# Designing an antibody against a Streptomyces ANTAR domain protein

The target is an ANTAR domain-containing protein from Streptomyces.

Target sequence, possibly one domain of the protein: MAEAARPVWSESRDGTALQELLKQRGCDGVDAVMVTMQVVGCGLAEAQEMFFAAPCRTAELSFHNAVMDGLERFQDDA

Starting antibody Fv: VH: QVQLVQSGAEVKKPGSSVKVSCKASGGTFTNYYMHWVRQAPGQGLEWIGRIELGDGGTNYNQKFKGRATITADKSTSTAYMELSSLRSEDTAVYYCARERTFPSYYLDYWGQGTLVTVSS VL: QIQLTQSPSSLSASVGDRVTITCSASSSVAAIYWYQQKPGKAPKAWIYYNSHLLSGVPSRFSGSGSGTDYTLTISSLQPEDFATYYCQQISNGLFTFGGGTKVEIK

Predicted structure:
């Protein structure tokens, strides 16, 4: 995956274009974040930011927020 | 409902220190970073630093060169920021603000602010 | 250390105007976050991950941008929108705020 994605990043330096390619190729979730780290040469935090900031990942962001909100309610009640 | 309640206003002389508290309620205290941000009169926001409430790890704005010390007490759900060697330019409103540790990268709730006045 | 430059530093506009605020980073950032602050109040988180509105933020607000250049847009300015807006980024655990843009009634 990283080999196919490198040209998109190197030609554009566009995080949205990179995430669109990864989604088209079925690279999702943790795998997409890991490939982003490899291709961009960045840390985990930057890769997560690029992933969630991409418009194509809006559904994933919404799901992530719902899970985090649920975990906070559960922990508060414990 | 998350609340961050800060200690009251302080008047200090140059060369002294101030310690501002921020008591958190709502949510699990150890799942957050607590940040400190100040705002001088008529000026913008200036980040001081943060503490990871779960493990005590800190990051500081280099500008504060060891003058700022950020700490937390899990047993009281309270974070603290101490600023030493105060100068008149340290006069500002000091805010605490929280960030989720997984992953958010922004400050979702803010305290009401604490005015610290440093007068000669 | 990444610096964020907001422009304009202030603006005057009428109710109903379209308002655009820019935030330029000194080098590429992964995302920008926006805050609204009214006089005498703490800032409120407003937009996160460039373009996502926080709960309760009116749909007339939008955010966009990538790399070094980011914008916050108000499509039709309302009286409650007169405030100062700040952009923010994080890099290597270090937060940076822009200098702020004050939006005033004309």
């Amino acid at each position: 995956m990283a080999e196919a994605a490198r040209p998109v990043w190197s030609e554009s330096r566009d995080g949205t274009a990179l995430q669109e390619l990864l989604k088209q190729r079925g690279c999702d979730g943790v795998d997409a974040v890991m490939v982003t780290m490899q291709v961009v040469g960045c840390g985990l935090a930057e890769a997560q930011e690029m992933f969630f900031a991409a418009p194509c990942r809006t559904a994933e962001l919404s799901f992530h927020n719902a899970v985090m909100d649920g975990l906070e309610r559960f922990q508060d009640d414990a | 409902q998350v609340q961050l309640v800060q200690s009251g206003a302080e008047v200090k002389k140059p060369g002294s220190s101030v310690k501002v508290s921020c008591k958190a309620s709502g949510g699990t205290f150890t799942n957050y970073y607590m940040h400190w941000v100040r705002q001088a009169p008529g000026q913008g926001l200036e980040w001081i630093g943060r503490i990871e409430l779960g493990d005590g790890g800190t990051n500081y704005n280099q500008k504060f060169k060891g003058r700022a010390t950020i700490t937390a007490d899990k047993s009281t759900s309270t974070a603290y920021m101490e600023l030493s060697s105060l100068r008149s330019e340290d006069t500002a409103v000091y805010y605490c603000a929280r960030e989720r540790t997984f992953p958010s990268y922004y400050l979702d709730y803010w305290g009401q602010g604490t005015l610290v006045t440093v007068s000669s | 250390q990444i610096q964020l430059t907001q422009s304009p530093s202030s603006l005057s506009a009428s109710v109903g105007d379209r308002v655009t605020i820019t935030c330029s980073a000194s080098s590429s950032v992964a995302a920008i976050y926006w805050y609204q602050q009214k006089p005498g109040k703490a800032p409120k988180a407003w937009i996160y991950y460039n373009s996502h509105l926080l709960s309760g933020v009116p749909s007339r607000f939008s955010g966009s941008g990538s790399g070094t250049d980011y914008t916050l847009t108000i499509s039709s300015l309302q009286p409650e929108d007169f405030a100062t807006y700040y952009c923010q980024q994080i890099s290597n655990g270090l937060f940076t705020f822009g200098g702020g843009t004050k939006v005033e009634i004309k």

Every structure and every change in binding described here is a computed prediction, with no measurement behind it.

## The light chain around Glu49 and Leu61

Round 1 mutates H:tyrosine 32 to phenylalanine and L:tyrosine 33 to tryptophan, and predicted affinity is about the same. (H: and L: mark the antibody's heavy and light chains, target residues have no prefix, and each chain is numbered sequentially.)

Neither side chain at H:32 holds a steady contact, while L:Trp33 rests against Glu49 where the tyrosine made a hydrogen bond. Nearby, H:Arg100 trades its Glu72 salt bridge for a hydrogen bond to the Asn65 backbone, H:Pro103 gains packing on Leu61 and Asn65, and H:Tyr105 leaves Ala45. These shifts may cancel out. The starting design remains the running best.

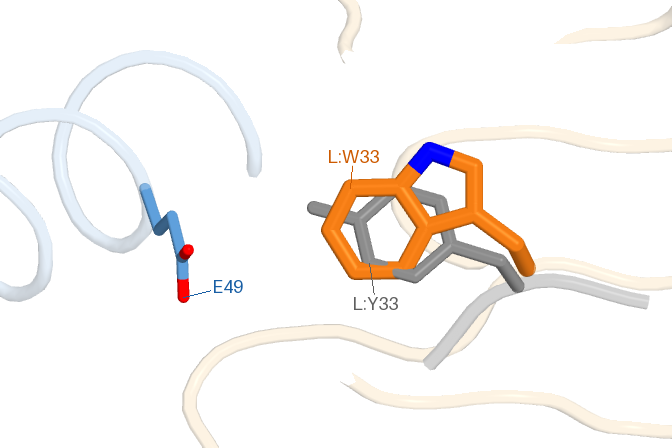
L:tyrosine 33 to tryptophan beside Glu49, with the old side chain in gray, the new one in orange and the target in blue. Dashes in these pictures mark polar contacts in a single prediction; the text follows the consensus of the predictions, so the two can differ.

In round 2, H:phenylalanine 102 to histidine with L:alanine 30 to serine is predicted to be tolerated. The phenylalanine lies against His64 and Met68, whereas the histidine only grazes Met68. L:Ser30 keeps the alanine's contact with Glu49 and also reaches Glu46, hydrogen bonding to its backbone, which perhaps offsets the lost packing. Neither mutation is kept.

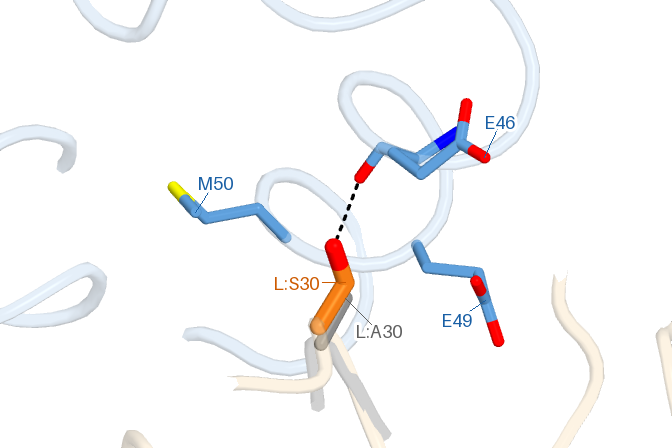
L:alanine 30 to serine, with Glu46, Glu49 and Met50.

Round 3 pairs H:proline 103 to threonine with L:tyrosine 49 to isoleucine, for a large predicted loss. In the running best, the proline meets His64 and the tyrosine spreads across Glu49, Phe52, Ala53 and Leu61. The variant cannot be placed reliably on the target, so its contacts are unknown. Isoleucine may cover that patch poorly, or losing proline may loosen the third heavy-chain loop, CDR-H3. The pair is dropped.

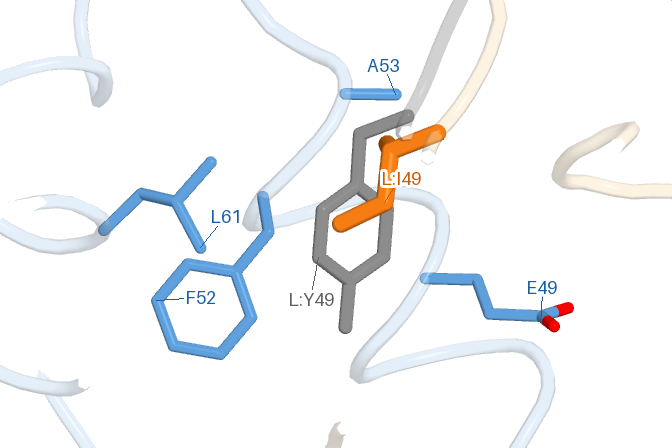
L:tyrosine 49 to isoleucine among Glu49, Phe52, Ala53 and Leu61.

L:alanine 30 to arginine and L:histidine 52 to arginine, in round 4, leave predicted affinity essentially unchanged. L:Arg30 adds a salt bridge to the existing Glu49 contact and extends to Glu46 and Met50. Where L:His52 leans on Thr58 and Leu61, L:Arg52 stays against Leu61 and hydrogen bonds to Thr58 and the backbones of Phe52 and Ala54. H:Tyr105, however, loses its hydrogen bond to Gln48. That loss, or the cost of ordering long charged side chains, may absorb any benefit. The running best stands.

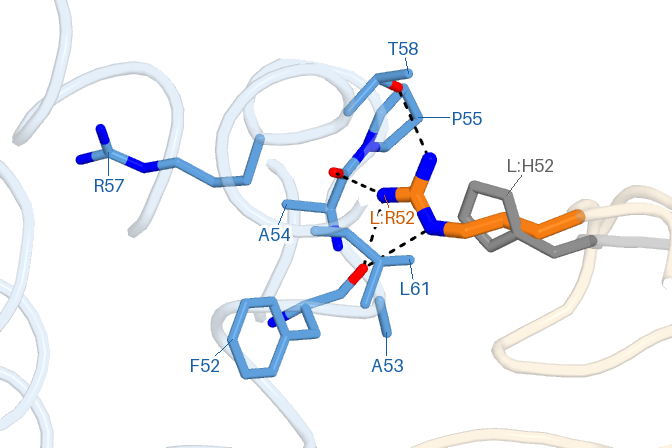
L:histidine 52 to arginine near Phe52, Ala54, Thr58 and Leu61.

## CDR-H3 against His64 and Met68

Round 5 brings H:asparagine 31 to lysine and H:proline 103 to phenylalanine, and predicted affinity decreases sharply. The original asparagine hydrogen bonds to Gln75, and the compact proline sits against His64. With no trustworthy model of the new complex, a broken hydrogen bond and crowding by the phenyl ring are only possibilities. Both mutations are discarded.

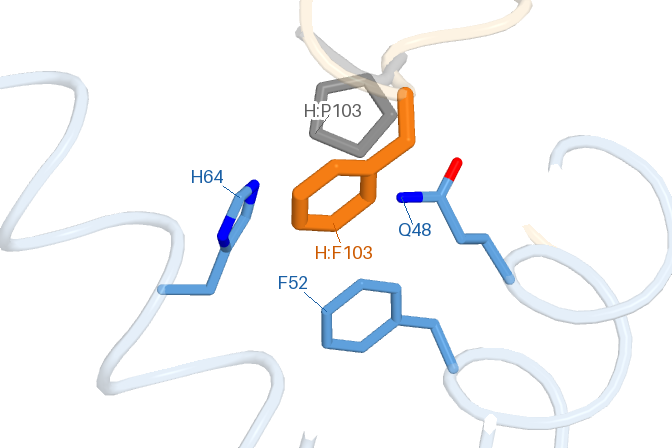
H:proline 103 to phenylalanine, laid onto the earlier design's pose beside Gln48, Phe52 and His64.

Round 6, H:proline 103 to histidine plus L:tyrosine 48 to tryptophan, is predicted to be severely damaging and is set aside. Although L:Tyr48 belongs to the framework, it touches Leu61 and hydrogen bonds to Asn65. Tryptophan is bulkier and lacks the hydroxyl, and histidine cannot constrain the loop beside His64 as proline does. Either could matter, but the variant's position on the target is uncertain.

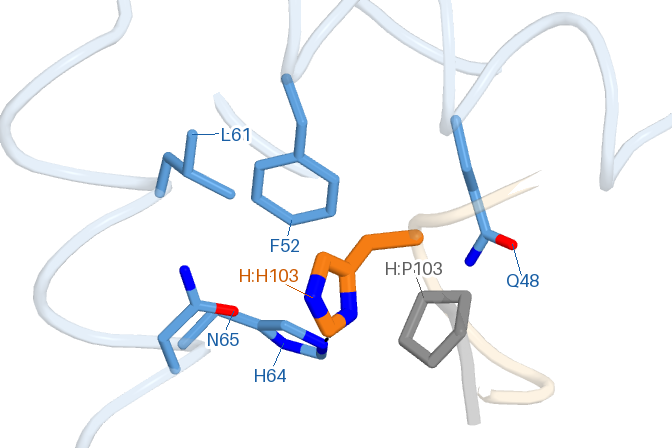
H:proline 103 to histidine, with Gln48, Phe52, Leu61, His64 and Asn65.

In round 7, H:phenylalanine 102 to leucine and L:isoleucine 90 to threonine give a predicted loss. Leucine stays hydrophobic but lacks the flat ring that meets His64 and Met68, and threonine shortens a side chain that only brushes Glu49. No dependable structure shows which change matters, and neither is carried forward.

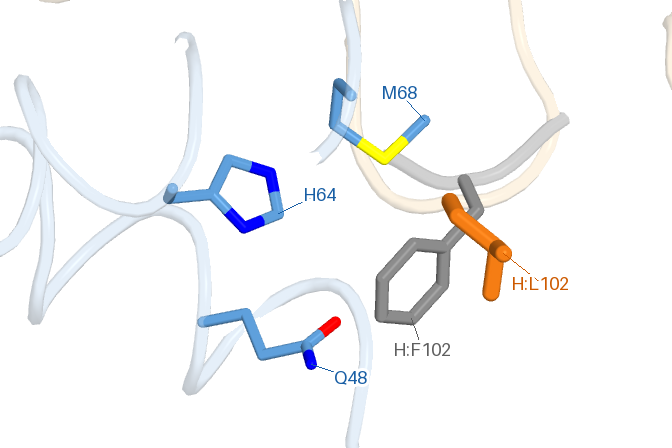
H:phenylalanine 102 to leucine beside Gln48, His64 and Met68.

Round 8 combines H:arginine 100 to asparagine with H:proline 103 to alanine, and predicted affinity falls steeply. The arginine forms salt bridges with Asp69 and Glu72, which a neutral asparagine cannot reproduce. Alanine is unlikely to crowd His64, so any harm at H:103 more plausibly reflects lost rigidity or packing. The new contacts are unresolved, and the starting design is still the running best.

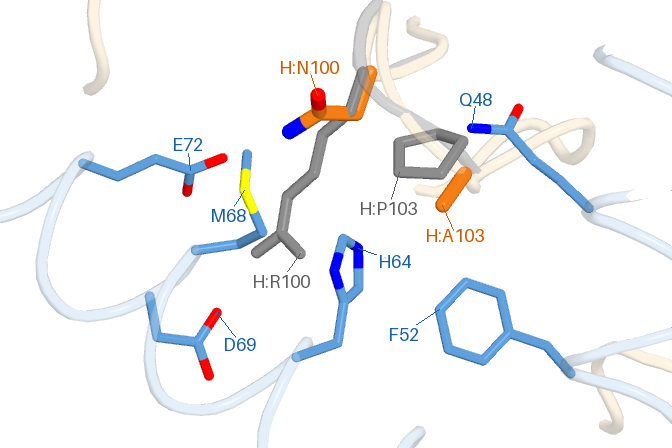
H:proline 103 to alanine and H:arginine 100 to asparagine, laid onto the earlier design's pose near His64, Met68, Asp69 and Glu72.

## The CDR2 loops and CDR-H1

Round 9 mutates H:leucine 53 to phenylalanine and L:leucine 54 to alanine, and predicted affinity increases. Neither position makes a steady contact with the target before or after, so direct contacts do not explain the result. Elsewhere, H:Arg100 gains a hydrogen bond to Asn65, H:Pro103 reaches Leu61, and L:His52 hydrogen bonds to the Phe52 backbone. The mutations may let neighboring loops settle differently. Both enter the new running best.

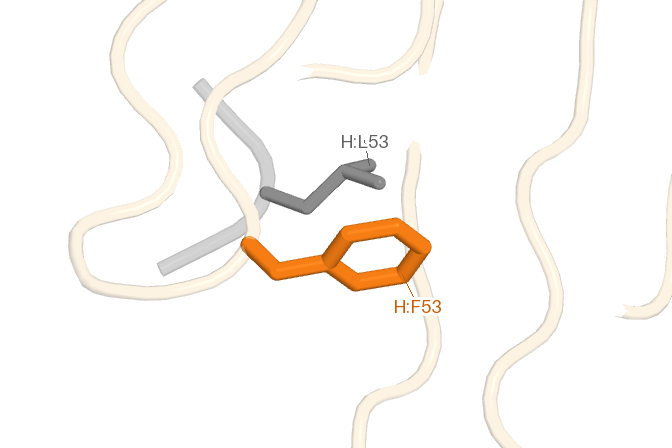
H:leucine 53 to phenylalanine, with no target residue close enough to be drawn.

H:glycine 27 to asparagine and L:histidine 52 to tyrosine follow in round 10, with a large predicted loss. In the running best, the glycine skims Glu72 and Asp76, while the histidine bonds to the Phe52 backbone and lies against Thr58 and Leu61. Tyrosine might fit that site badly, although the earlier tolerance of arginine argues against size alone. Replacing glycine might also strain its loop. The variant has no reliable placement to settle this, and it is dropped.

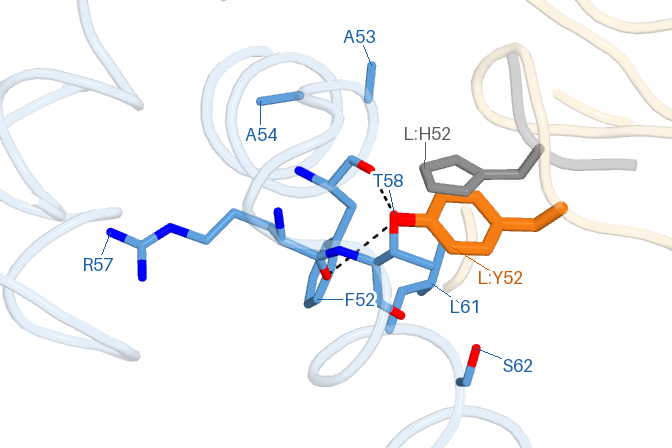
L:histidine 52 to tyrosine near Phe52, Ala54, Thr58 and Leu61.

Round 11 tries H:tyrosine 32 to asparagine with L:tyrosine 49 to tryptophan, a pair predicted to be strongly damaging. H:Tyr32 now rests on Glu72 and hydrogen bonds to it, and asparagine may be too short to do so. Tryptophan stays aromatic but may overfill the space L:Tyr49 occupies among Glu49, Phe52, Ala53 and Leu61. The modelled complex is too uncertain to confirm either idea, and the running best is unchanged.

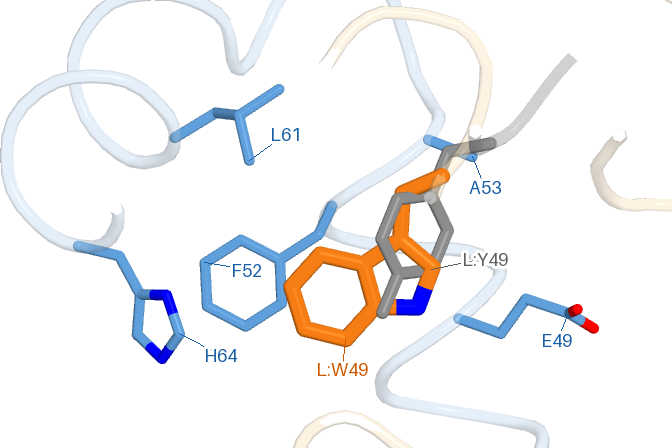
L:tyrosine 49 to tryptophan among Glu49, Phe52, Ala53, Leu61 and His64.

## The CDR3 loops around Ala45 and Gln48

In round 12, H:phenylalanine 102 to threonine with L:isoleucine 90 to tyrosine is predicted to be advantageous. The phenylalanine, by now lying against Gln48, Phe52 and His64, gives way to a threonine whose backbone hydrogen bonds to His64. L:Tyr90 packs against Ala45, where isoleucine had only a faint contact with Glu49. H:Thr30 also settles onto Met68 and Leu71, though H:Arg100 loses its bond to Asn65.

A smaller residue in one loop and a larger one in the other may improve the overall fit, but neither mutation is tested alone. Both join the running best.

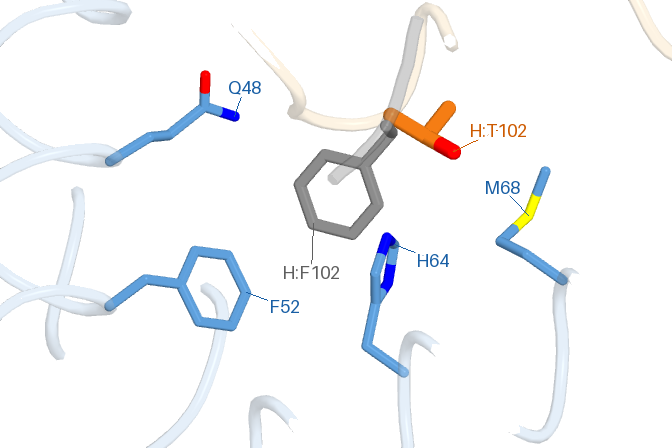
H:phenylalanine 102 to threonine, with Gln48, Phe52, His64 and Met68.

Round 13 changes H:arginine 98 to lysine and H:tyrosine 105 to leucine, and predicted affinity decreases greatly. H:Arg98 forms a salt bridge with Glu72, while H:Tyr105 covers Ala45 and Glu49 and hydrogen bonds to Gln48. Lysine keeps the charge but alters its reach, and leucine has neither ring nor hydroxyl. These are plausible causes only, since no credible binding geometry emerges. The pair is rejected.

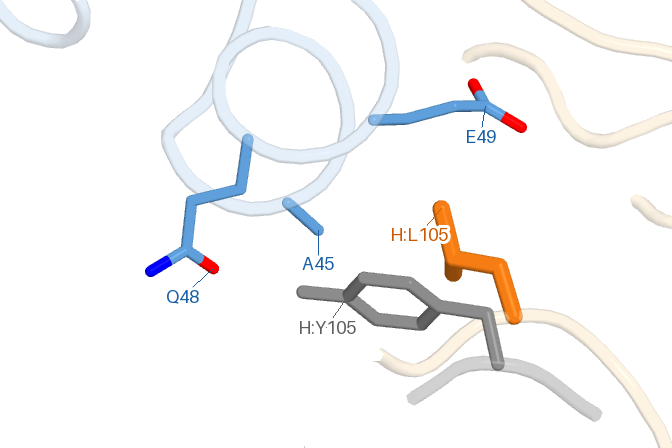
H:tyrosine 105 to leucine beside Ala45, Gln48 and Glu49.

## The helix from Met68 to Asp76

Round 14, H:glycine 27 to serine and H:threonine 30 to valine, produces a predicted loss. The glycine lightly touches Glu72, Gln75 and Asp76, and the serine just Gln75. Valine keeps the threonine's contact with Leu71 but loses Met68, while H:Pro103 gains one with Asn65. A more hydrophobic side chain, it seems, need not pack better against hydrophobic neighbors. Neither mutation is retained.

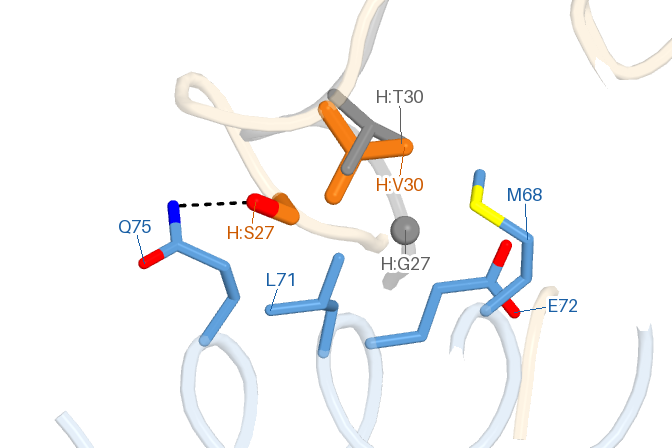
H:threonine 30 to valine and H:glycine 27 to serine, with Met68, Leu71, Glu72 and Gln75.

In round 15, H:phenylalanine 29 to serine and H:arginine 100 to glutamate are predicted to be highly damaging. The phenylalanine rests against Gln75, and the arginine lies along Met68 while pairing with Asp69 and Glu72. The variant's contacts cannot be assigned, but glutamate would be expected to repel those acidic residues, and serine offers little packing surface. The running best stays as it is.

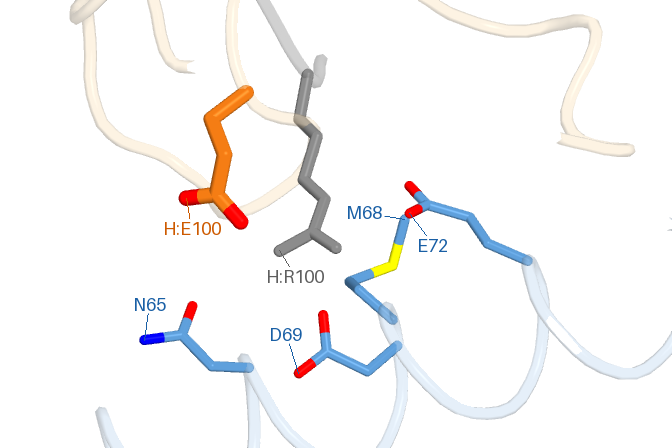
H:arginine 100 to glutamate, laid onto the earlier design's pose beside Asn65, Met68, Asp69 and Glu72.

## The whole interface

The best design overall comes from round 12. It carries H:leucine 53 to phenylalanine, L:leucine 54 to alanine, H:phenylalanine 102 to threonine and L:isoleucine 90 to tyrosine. Together they give a large predicted gain over the start, with an interface modelled at moderate confidence.

Final sequence: VH: QVQLVQSGAEVKKPGSSVKVSCKASGGTFTNYYMHWVRQAPGQGLEWIGRIEFGDGGTNYNQKFKGRATITADKSTSTAYMELSSLRSEDTAVYYCARERTTPSYYLDYWGQGTLVTVSS VL: QIQLTQSPSSLSASVGDRVTITCSASSSVAAIYWYQQKPGKAPKAWIYYNSHLASGVPSRFSGSGSGTDYTLTISSLQPEDFATYYCQQYSNGLFTFGGGTKVEIK

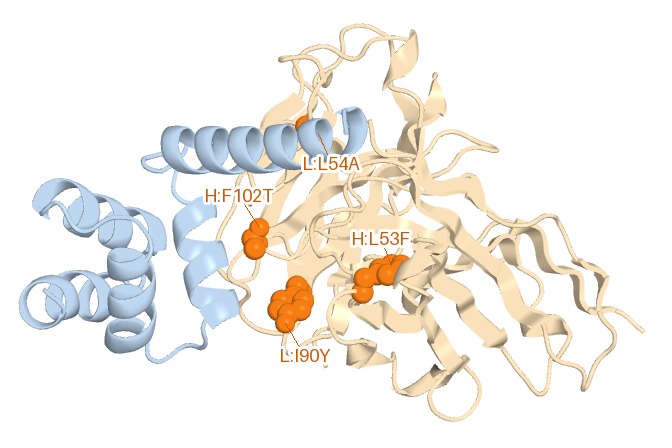
The whole final complex, with the target in pale blue, the binder in pale orange and side chains that differ from the start as orange spheres.

The predictions favor a binder that meets the target's acidic helix with positive charge: H:Arg100 at Asp69 and Glu72, and H:Arg98 at Glu72. They also favor tyrosines, which offer both a ring and a hydroxyl. H:Tyr105, L:Tyr33 and L:Tyr90 gather around Ala45, Gln48 and Glu49, while L:Tyr48 and L:Tyr49 join L:His52 around Leu61. Near His64, the preferred loop has proline at H:103 and a small threonine at H:102, the latter tested only alongside L:Tyr90. Another threonine, H:Thr30, suits Met68 and Leu71, and L:30 appears to accept small or positively charged side chains.

The predictions disfavor removing or reversing the charge at H:100, replacing H:Pro103 or H:Gly27, and exchanging the tyrosines at H:105, L:48 or L:49 for the aliphatic or larger aromatic residues tried. Every mutation comes with a partner, so these warnings are firmest where different pairs agree, above all at H:Pro103.